A binder for this site on the Transcription regulator TrmB N-terminal domain-containing protein, from the TACK group, has to cover oily and aromatic side chains interspersed with charged ones. Burying the first kind can pay, but burying a charge or a hydrogen-bonding group without a partner has a cost. All structures and outcomes here are computed by a model, and none comes from an experiment.

The target sequence: MVGTMNILSVALKLLGMGRGEERLARHIYRKCGCTVSEIEKELKISRRTIYKNLIKLVKVGIVRRIPSEVNGRLAYMYHPLSSKELADLIKSRLDEVLGREEDVDSGTG

The starting binder, 94 residues long: ENEFDEFSSDLKKYGKMYLKKGGKLEDLVDIVKENFPDASDKFVDKQRKNLKKMLDKLKKLVTPGNIDKVLDKELKKFMKDFKKDYKEDQKENQ

The binder lays its first two helices across the target's strands, which carry Arg65, Pro67, Leu74 and Tyr76, and reaches a helix bearing Tyr51. Each step makes one replacement in the parent, meaning the best design so far, and is compared with it.

What happens with aspartate in place of Pro37, in the binder's loop after helix 2, where proline rests against the target's Tyr51, Lys52 and Ile55? The design ranks far worse, and the parent stays. Aspartate touches the same three residues, but a carboxylate probably suits this largely nonpolar patch poorly, and the loop loses proline's rigidity.

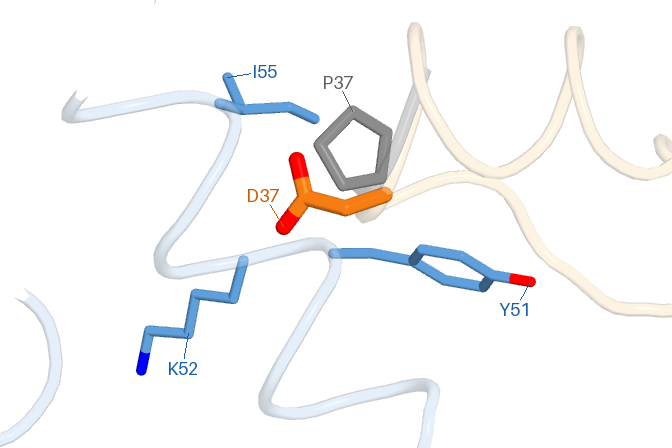
Aspartate in place of Pro37 beside Tyr51, Lys52 and Ile55, with the old side chain gray, the new one orange and the target's residues blue. Only one of the repeated predictions is pictured each time, with dashes for its possible hydrogen bonds; the text goes by what most predictions agree on, which may be fewer bonds.

How does the binder fare with tryptophan in place of Asn35, a helix 2 residue that hydrogen-bonds to the target's Arg65 and Tyr76 and packs against the latter? The replacement is predicted to weaken binding and is dropped. Tryptophan packs against both and keeps the bond to Tyr76, but the bond to Arg65 goes, as does that arginine's salt bridge with binder Glu6. The large ring may crowd a polar junction.

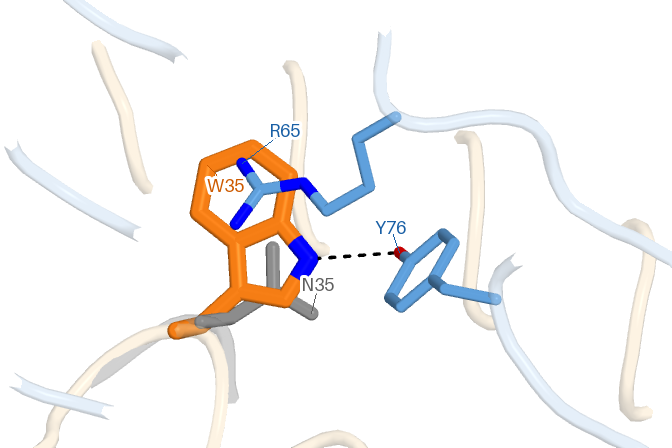
Tryptophan in place of Asn35, with the target's Arg65 and Tyr76.

What about histidine in place of Met17, which lies in helix 1 against the target's Glu69 and Leu74? The ranking is about the same, so methionine remains. Histidine touches both residues too, suggesting that this spot accepts a moderately polar ring as readily as a flexible nonpolar chain.

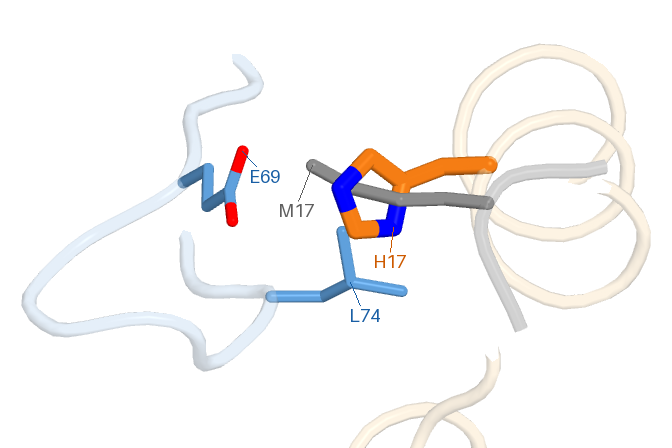
Histidine in place of Met17, with the target's Glu69 and Leu74.

What follows from glutamine in place of Glu34, which sits in helix 2 among the target's Val36, Tyr51 and Tyr76 and hydrogen-bonds to Tyr78? Predicted affinity increases, and this design becomes the parent. Glutamine keeps all those contacts, while binder Asp30 gains packing and a hydrogen bond with Tyr51. A neutral amide is probably cheaper to bury in this pocket than a carboxylate with no positive partner.

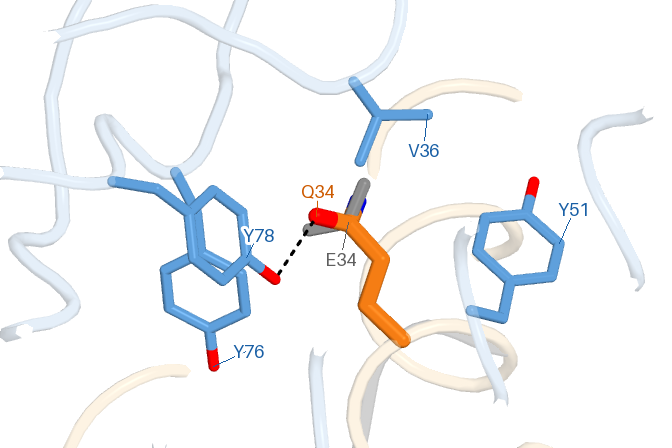
Glutamine in place of Glu34, with the target's Val36, Tyr51, Tyr76 and Tyr78.

How does tyrosine in place of Pro37 do at the loop's contact with the target's Tyr51, Lys52 and Ile55? It ranks lower and is not kept. Tyrosine meets the same three residues without adding a partner. Since an uncharged side chain also loses ground, proline's compact shape or its hold on the backbone may matter.

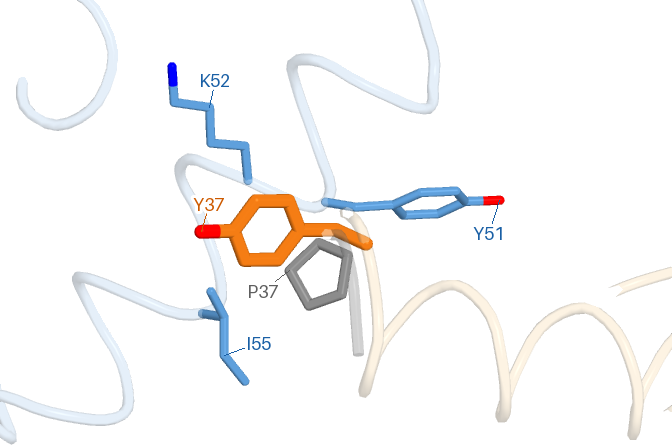
Tyrosine in place of Pro37, with the target's Tyr51, Lys52 and Ile55.

What is the effect of methionine in place of Lys21, the helix 1 residue that forms a salt bridge with the target's Glu69? Predicted binding is essentially unchanged, and lysine stays. Methionine packs against Glu69 and Gly72, and the backbone of binder Gln34 gains a hydrogen bond to target Arg65. The salt bridge may be worth little, or the new contacts may offset its loss.

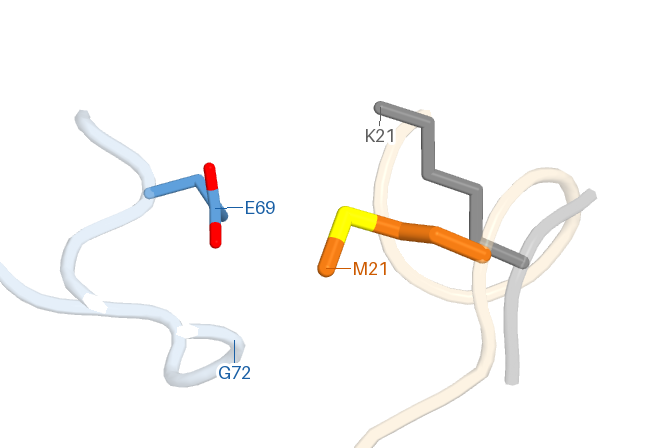
Methionine in place of Lys21, with the target's Glu69 and Gly72.

And aspartate in place of Lys13, a helix 1 residue that only grazes the target's Pro67? By the model, this design is less likely to bind, so it is set aside. Aspartate makes the same glancing touch, and the contacts do not explain the decline.

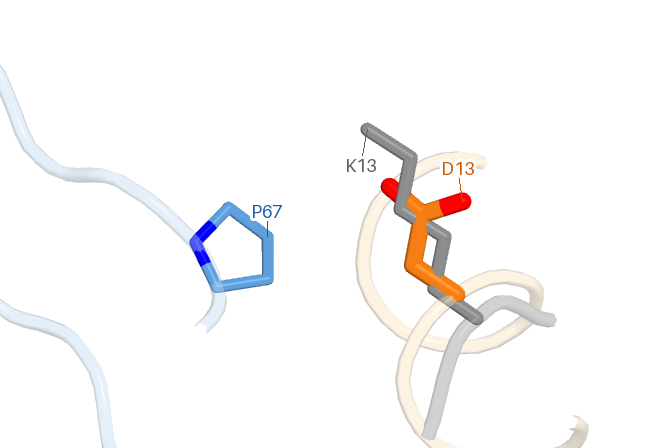
Aspartate in place of Lys13, with the target's Pro67.

What comes of glutamate in place of Pro37, again facing the target's Tyr51, Lys52 and Ile55? Predicted affinity decreases sharply, and proline is retained. Glutamate touches the same trio, binder Asp30 stops packing on Tyr51, and binder Gln34 gains the backbone bond to Arg65. Both acids cost more than tyrosine does against their respective parents, which suggests a penalty for negative charge on top of losing proline, despite the nearby lysine.

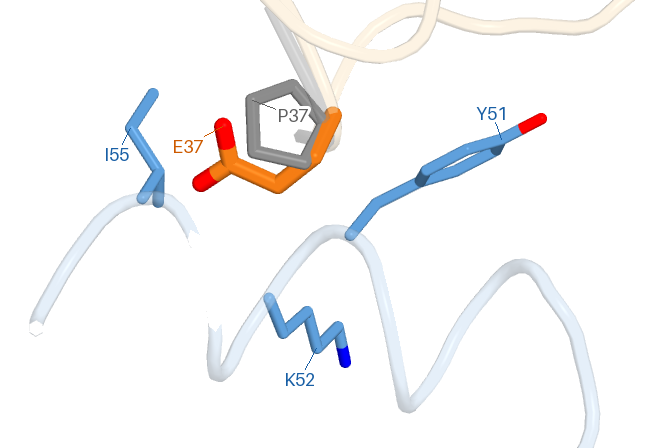
Glutamate in place of Pro37, with the target's Tyr51, Lys52 and Ile55.

How does the model treat serine in place of Asp27, which packs against the target's Arg73 from helix 2 and forms a salt bridge with it? The design ranks much lower, leaving the parent as it is. Serine loses Arg73 and merely brushes Leu74, and binder Asp30 no longer packs on Tyr51. The charge pair probably helps seat this end of the helix.

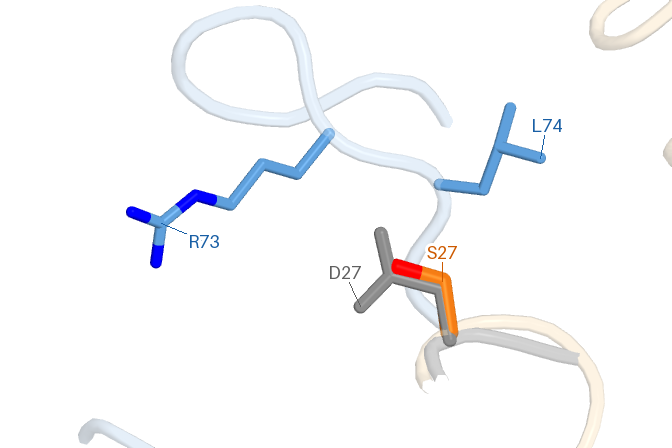
Serine in place of Asp27, with the target's Arg73 and Leu74.

What happens with methionine in place of Asp10, a helix 1 residue that touches the target's Pro67 and Tyr76 and hydrogen-bonds to the tyrosine? The two designs rank about level, and aspartate stays. Methionine gives up the hydrogen bond but extends its packing to Leu74 and Ala75, and binder Gln34 gains the backbone bond to Arg65. Meanwhile binder Tyr14 loses its contact with Pro67 and its bonds to the backbone of Ala75 and Tyr76. Gains and losses appear to cancel.

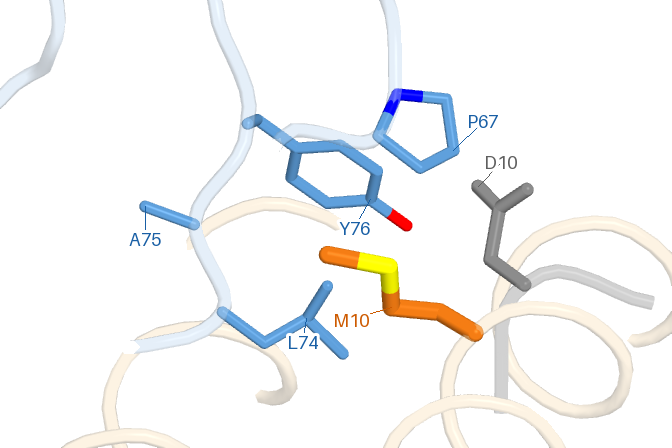
Methionine in place of Asp10, with the target's Pro67, Leu74, Ala75 and Tyr76.

What of valine in place of Lys33, which leans on the target's Tyr51 from helix 2? This step is predicted to weaken binding and is not carried forward. Valine still touches the ring, but binder Asp30 stops packing against it. A short, branched side chain favors a helix less than lysine does and may fit the tyrosine less well.

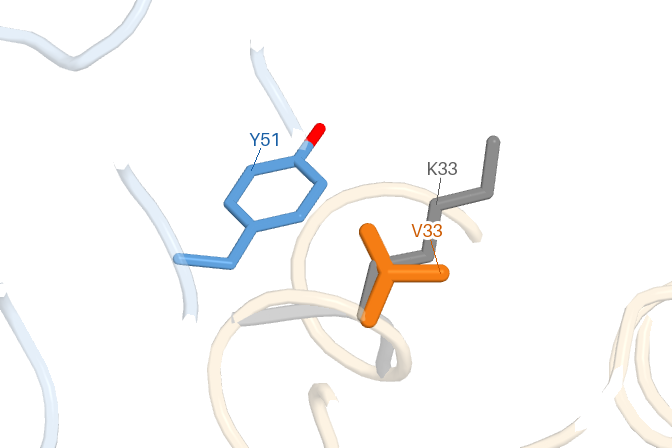
Valine in place of Lys33, with the target's Tyr51.

How does leucine in place of Asp10 fare, where the aspartate meets the target's Pro67 and hydrogen-bonds to Tyr76? It ranks worse, so the parent holds. Leucine packs on both residues without the hydrogen bond, and binder Tyr14 loses its bond to the Tyr76 backbone, although binder Gln34 gains the backbone bond to Arg65. Unlike methionine, leucine does not reach Leu74 or Ala75, which may leave too little compensation.

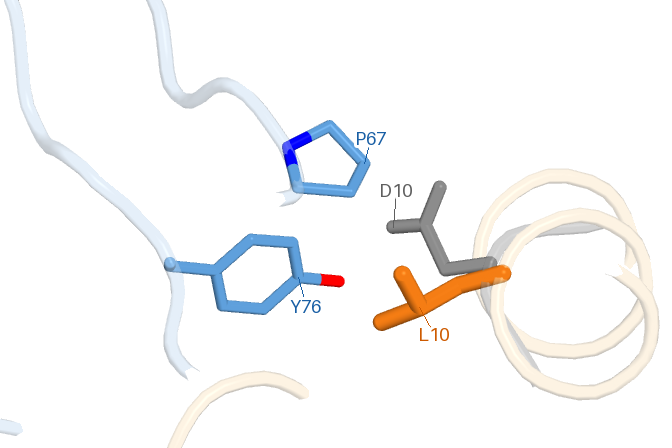
Leucine in place of Asp10, with the target's Pro67 and Tyr76.

And phenylalanine in place of Lys33, alongside the target's Tyr51? The model finds this design far less likely to bind, and lysine is kept. Phenylalanine still packs on Tyr51 and binder Gln34 gains the backbone bond to Arg65, so the contacts do not account for the fall. Taken with valine, the result hints that the position prefers a flexible, charged side chain to a hydrophobic one.

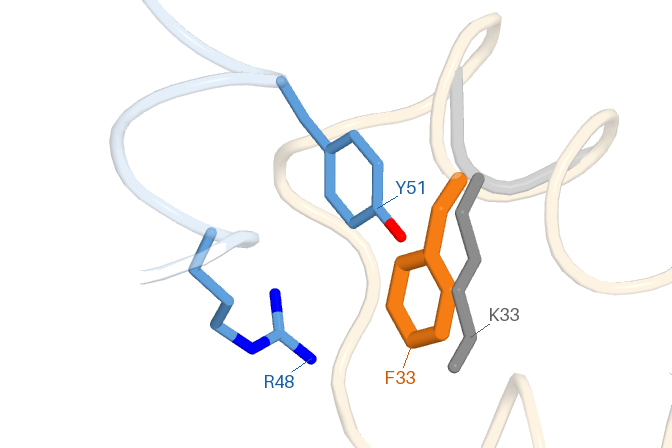
Phenylalanine in place of Lys33, with the target's Arg48 and Tyr51.

What does phenylalanine in place of Asp30 do, given that this helix 2 aspartate forms a salt bridge with the target's Arg47 and both packs against and hydrogen-bonds to Tyr51? The design ranks far lower and is discarded. The model cannot place the binder with confidence, so no new contacts can be trusted. Phenylalanine can make neither polar interaction, which is a plausible cause, as is its bulk.

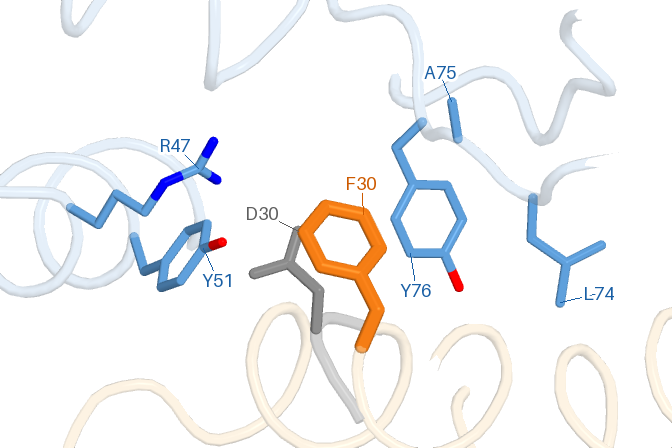
Phenylalanine in place of Asp30, with the target's Arg47, Tyr51, Leu74, Ala75 and Tyr76.

What follows from phenylalanine in place of Tyr14, which packs from helix 1 on the target's Pro67 and Leu74 and hydrogen-bonds to the backbone of Ser68, Ala75 and Tyr76? The replacement is predicted to strengthen binding and joins Gln34 in the new parent. The hydrogen bonds vanish, as does the salt bridge from binder Lys21 to Glu69, but the ring now packs on Ala75 and Tyr76 as well as Pro67 and Leu74. Without a hydroxyl to accommodate, it probably settles more snugly on this nonpolar surface.

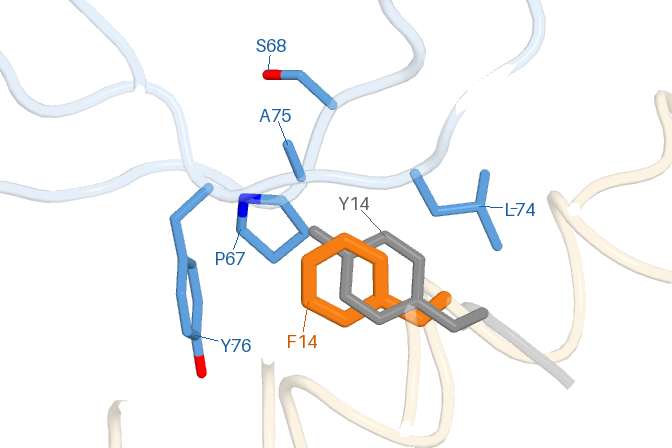
Phenylalanine in place of Tyr14, with the target's Pro67, Ser68, Leu74, Ala75 and Tyr76.

How does the binder respond to arginine in place of Leu28, a helix 2 residue in only faint contact with the target's Leu74? Predicted affinity decreases, and leucine stays. The new residue makes a backbone hydrogen bond with target Arg47, but also brings two positive charges close together. The pose shifts: binder Leu25 and Val29 pick up Leu74 and Val36 respectively, and binder Lys24 gains a backbone bond with Leu74. Lys24 and Asp27 stop packing on Arg73, and Asp27 loses its bond to the Leu74 backbone. Repulsion and this reseating may both contribute.

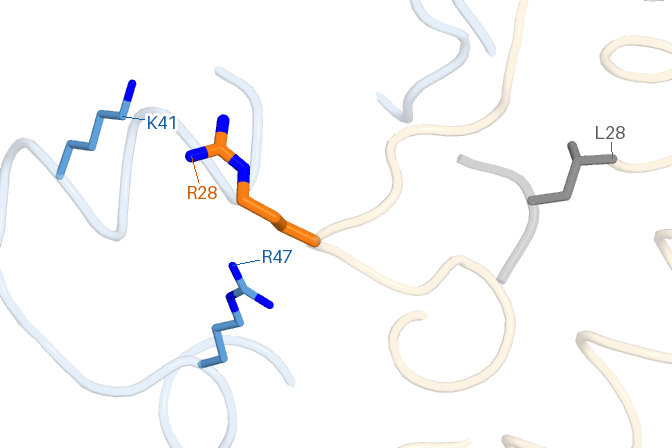
Arginine in place of Leu28, with the old binder overlaid on the new pose and the target's Lys41 and Arg47 drawn.

What about arginine in place of Phe14, whose ring lies against the target's Pro67, Leu74, Ala75 and Tyr76? The design ranks much worse, and phenylalanine remains. Arginine packs only on Pro67 and Leu74 and hydrogen-bonds to the Ala75 backbone. Binder Gln34 gains the backbone bond to Arg65, but Lys13 and Met17 both come away from Pro67, and Met17 from Ser68. Burying a charge where the neutral ring fits is probably costly.

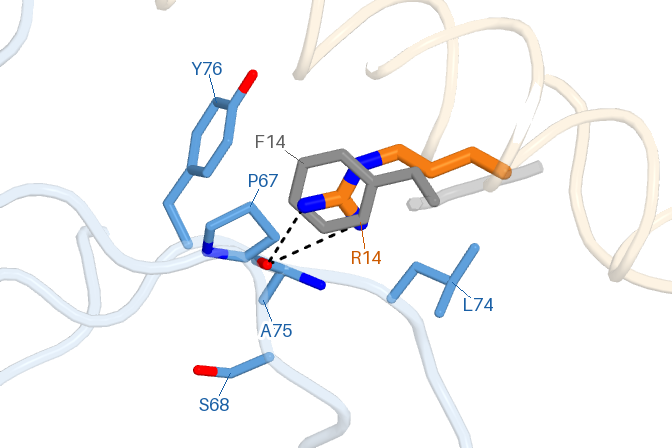
Arginine in place of Phe14, with the target's Pro67, Ser68, Leu74, Ala75 and Tyr76.

The best design overall carries glutamine in place of Glu34 and phenylalanine in place of Tyr14. It ranks far better than the starting binder, and its predicted interface is confident.

Its sequence: ENEFDEFSSDLKKFGKMYLKKGGKLEDLVDIVKQNFPDASDKFVDKQRKNLKKMLDKLKKLVTPGNIDKVLDKELKKFMKDFKKDYKEDQKENQ

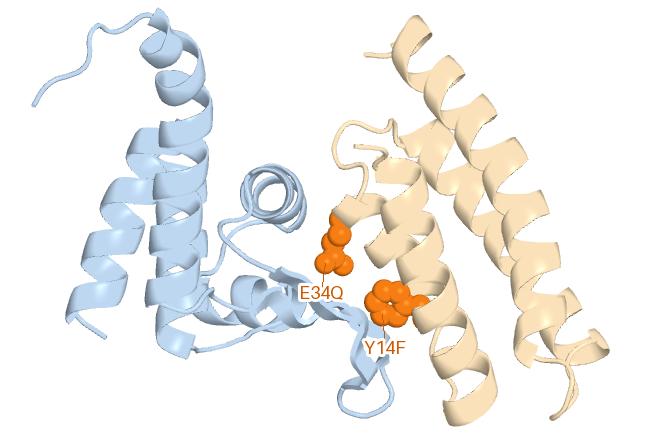
The whole final complex, with the target pale blue, the binder pale orange and the side chains that differ from the start as orange spheres.

For this target, the predictions favor neutral side chains in two enclosed spots: phenylalanine at binder position 14, over the target's Pro67, Leu74, Ala75 and Tyr76, and glutamine at 34, among Val36, Tyr51 and Tyr76 and bonded to Tyr78. Around them they favor polar residues with matching partners: binder Asp27 for Arg73, Asp30 for Arg47 and Tyr51, and Asn35 for Arg65 and Tyr76. Proline at 37 and lysine at 33 are preferred against Tyr51, and binder Lys13 and Leu28 are best left alone. There is more latitude at 17, 21 and 10, though the last accepts methionine and not leucine.

The predictions argue against acids at 13 and 37, arginine at 14 and 28, serine at 27, valine at 33, and aromatic rings at 30, 33, 35 and 37. They favor removing a charge or hydroxyl where the surroundings are mostly nonpolar, while keeping the aspartates that meet the target's arginines.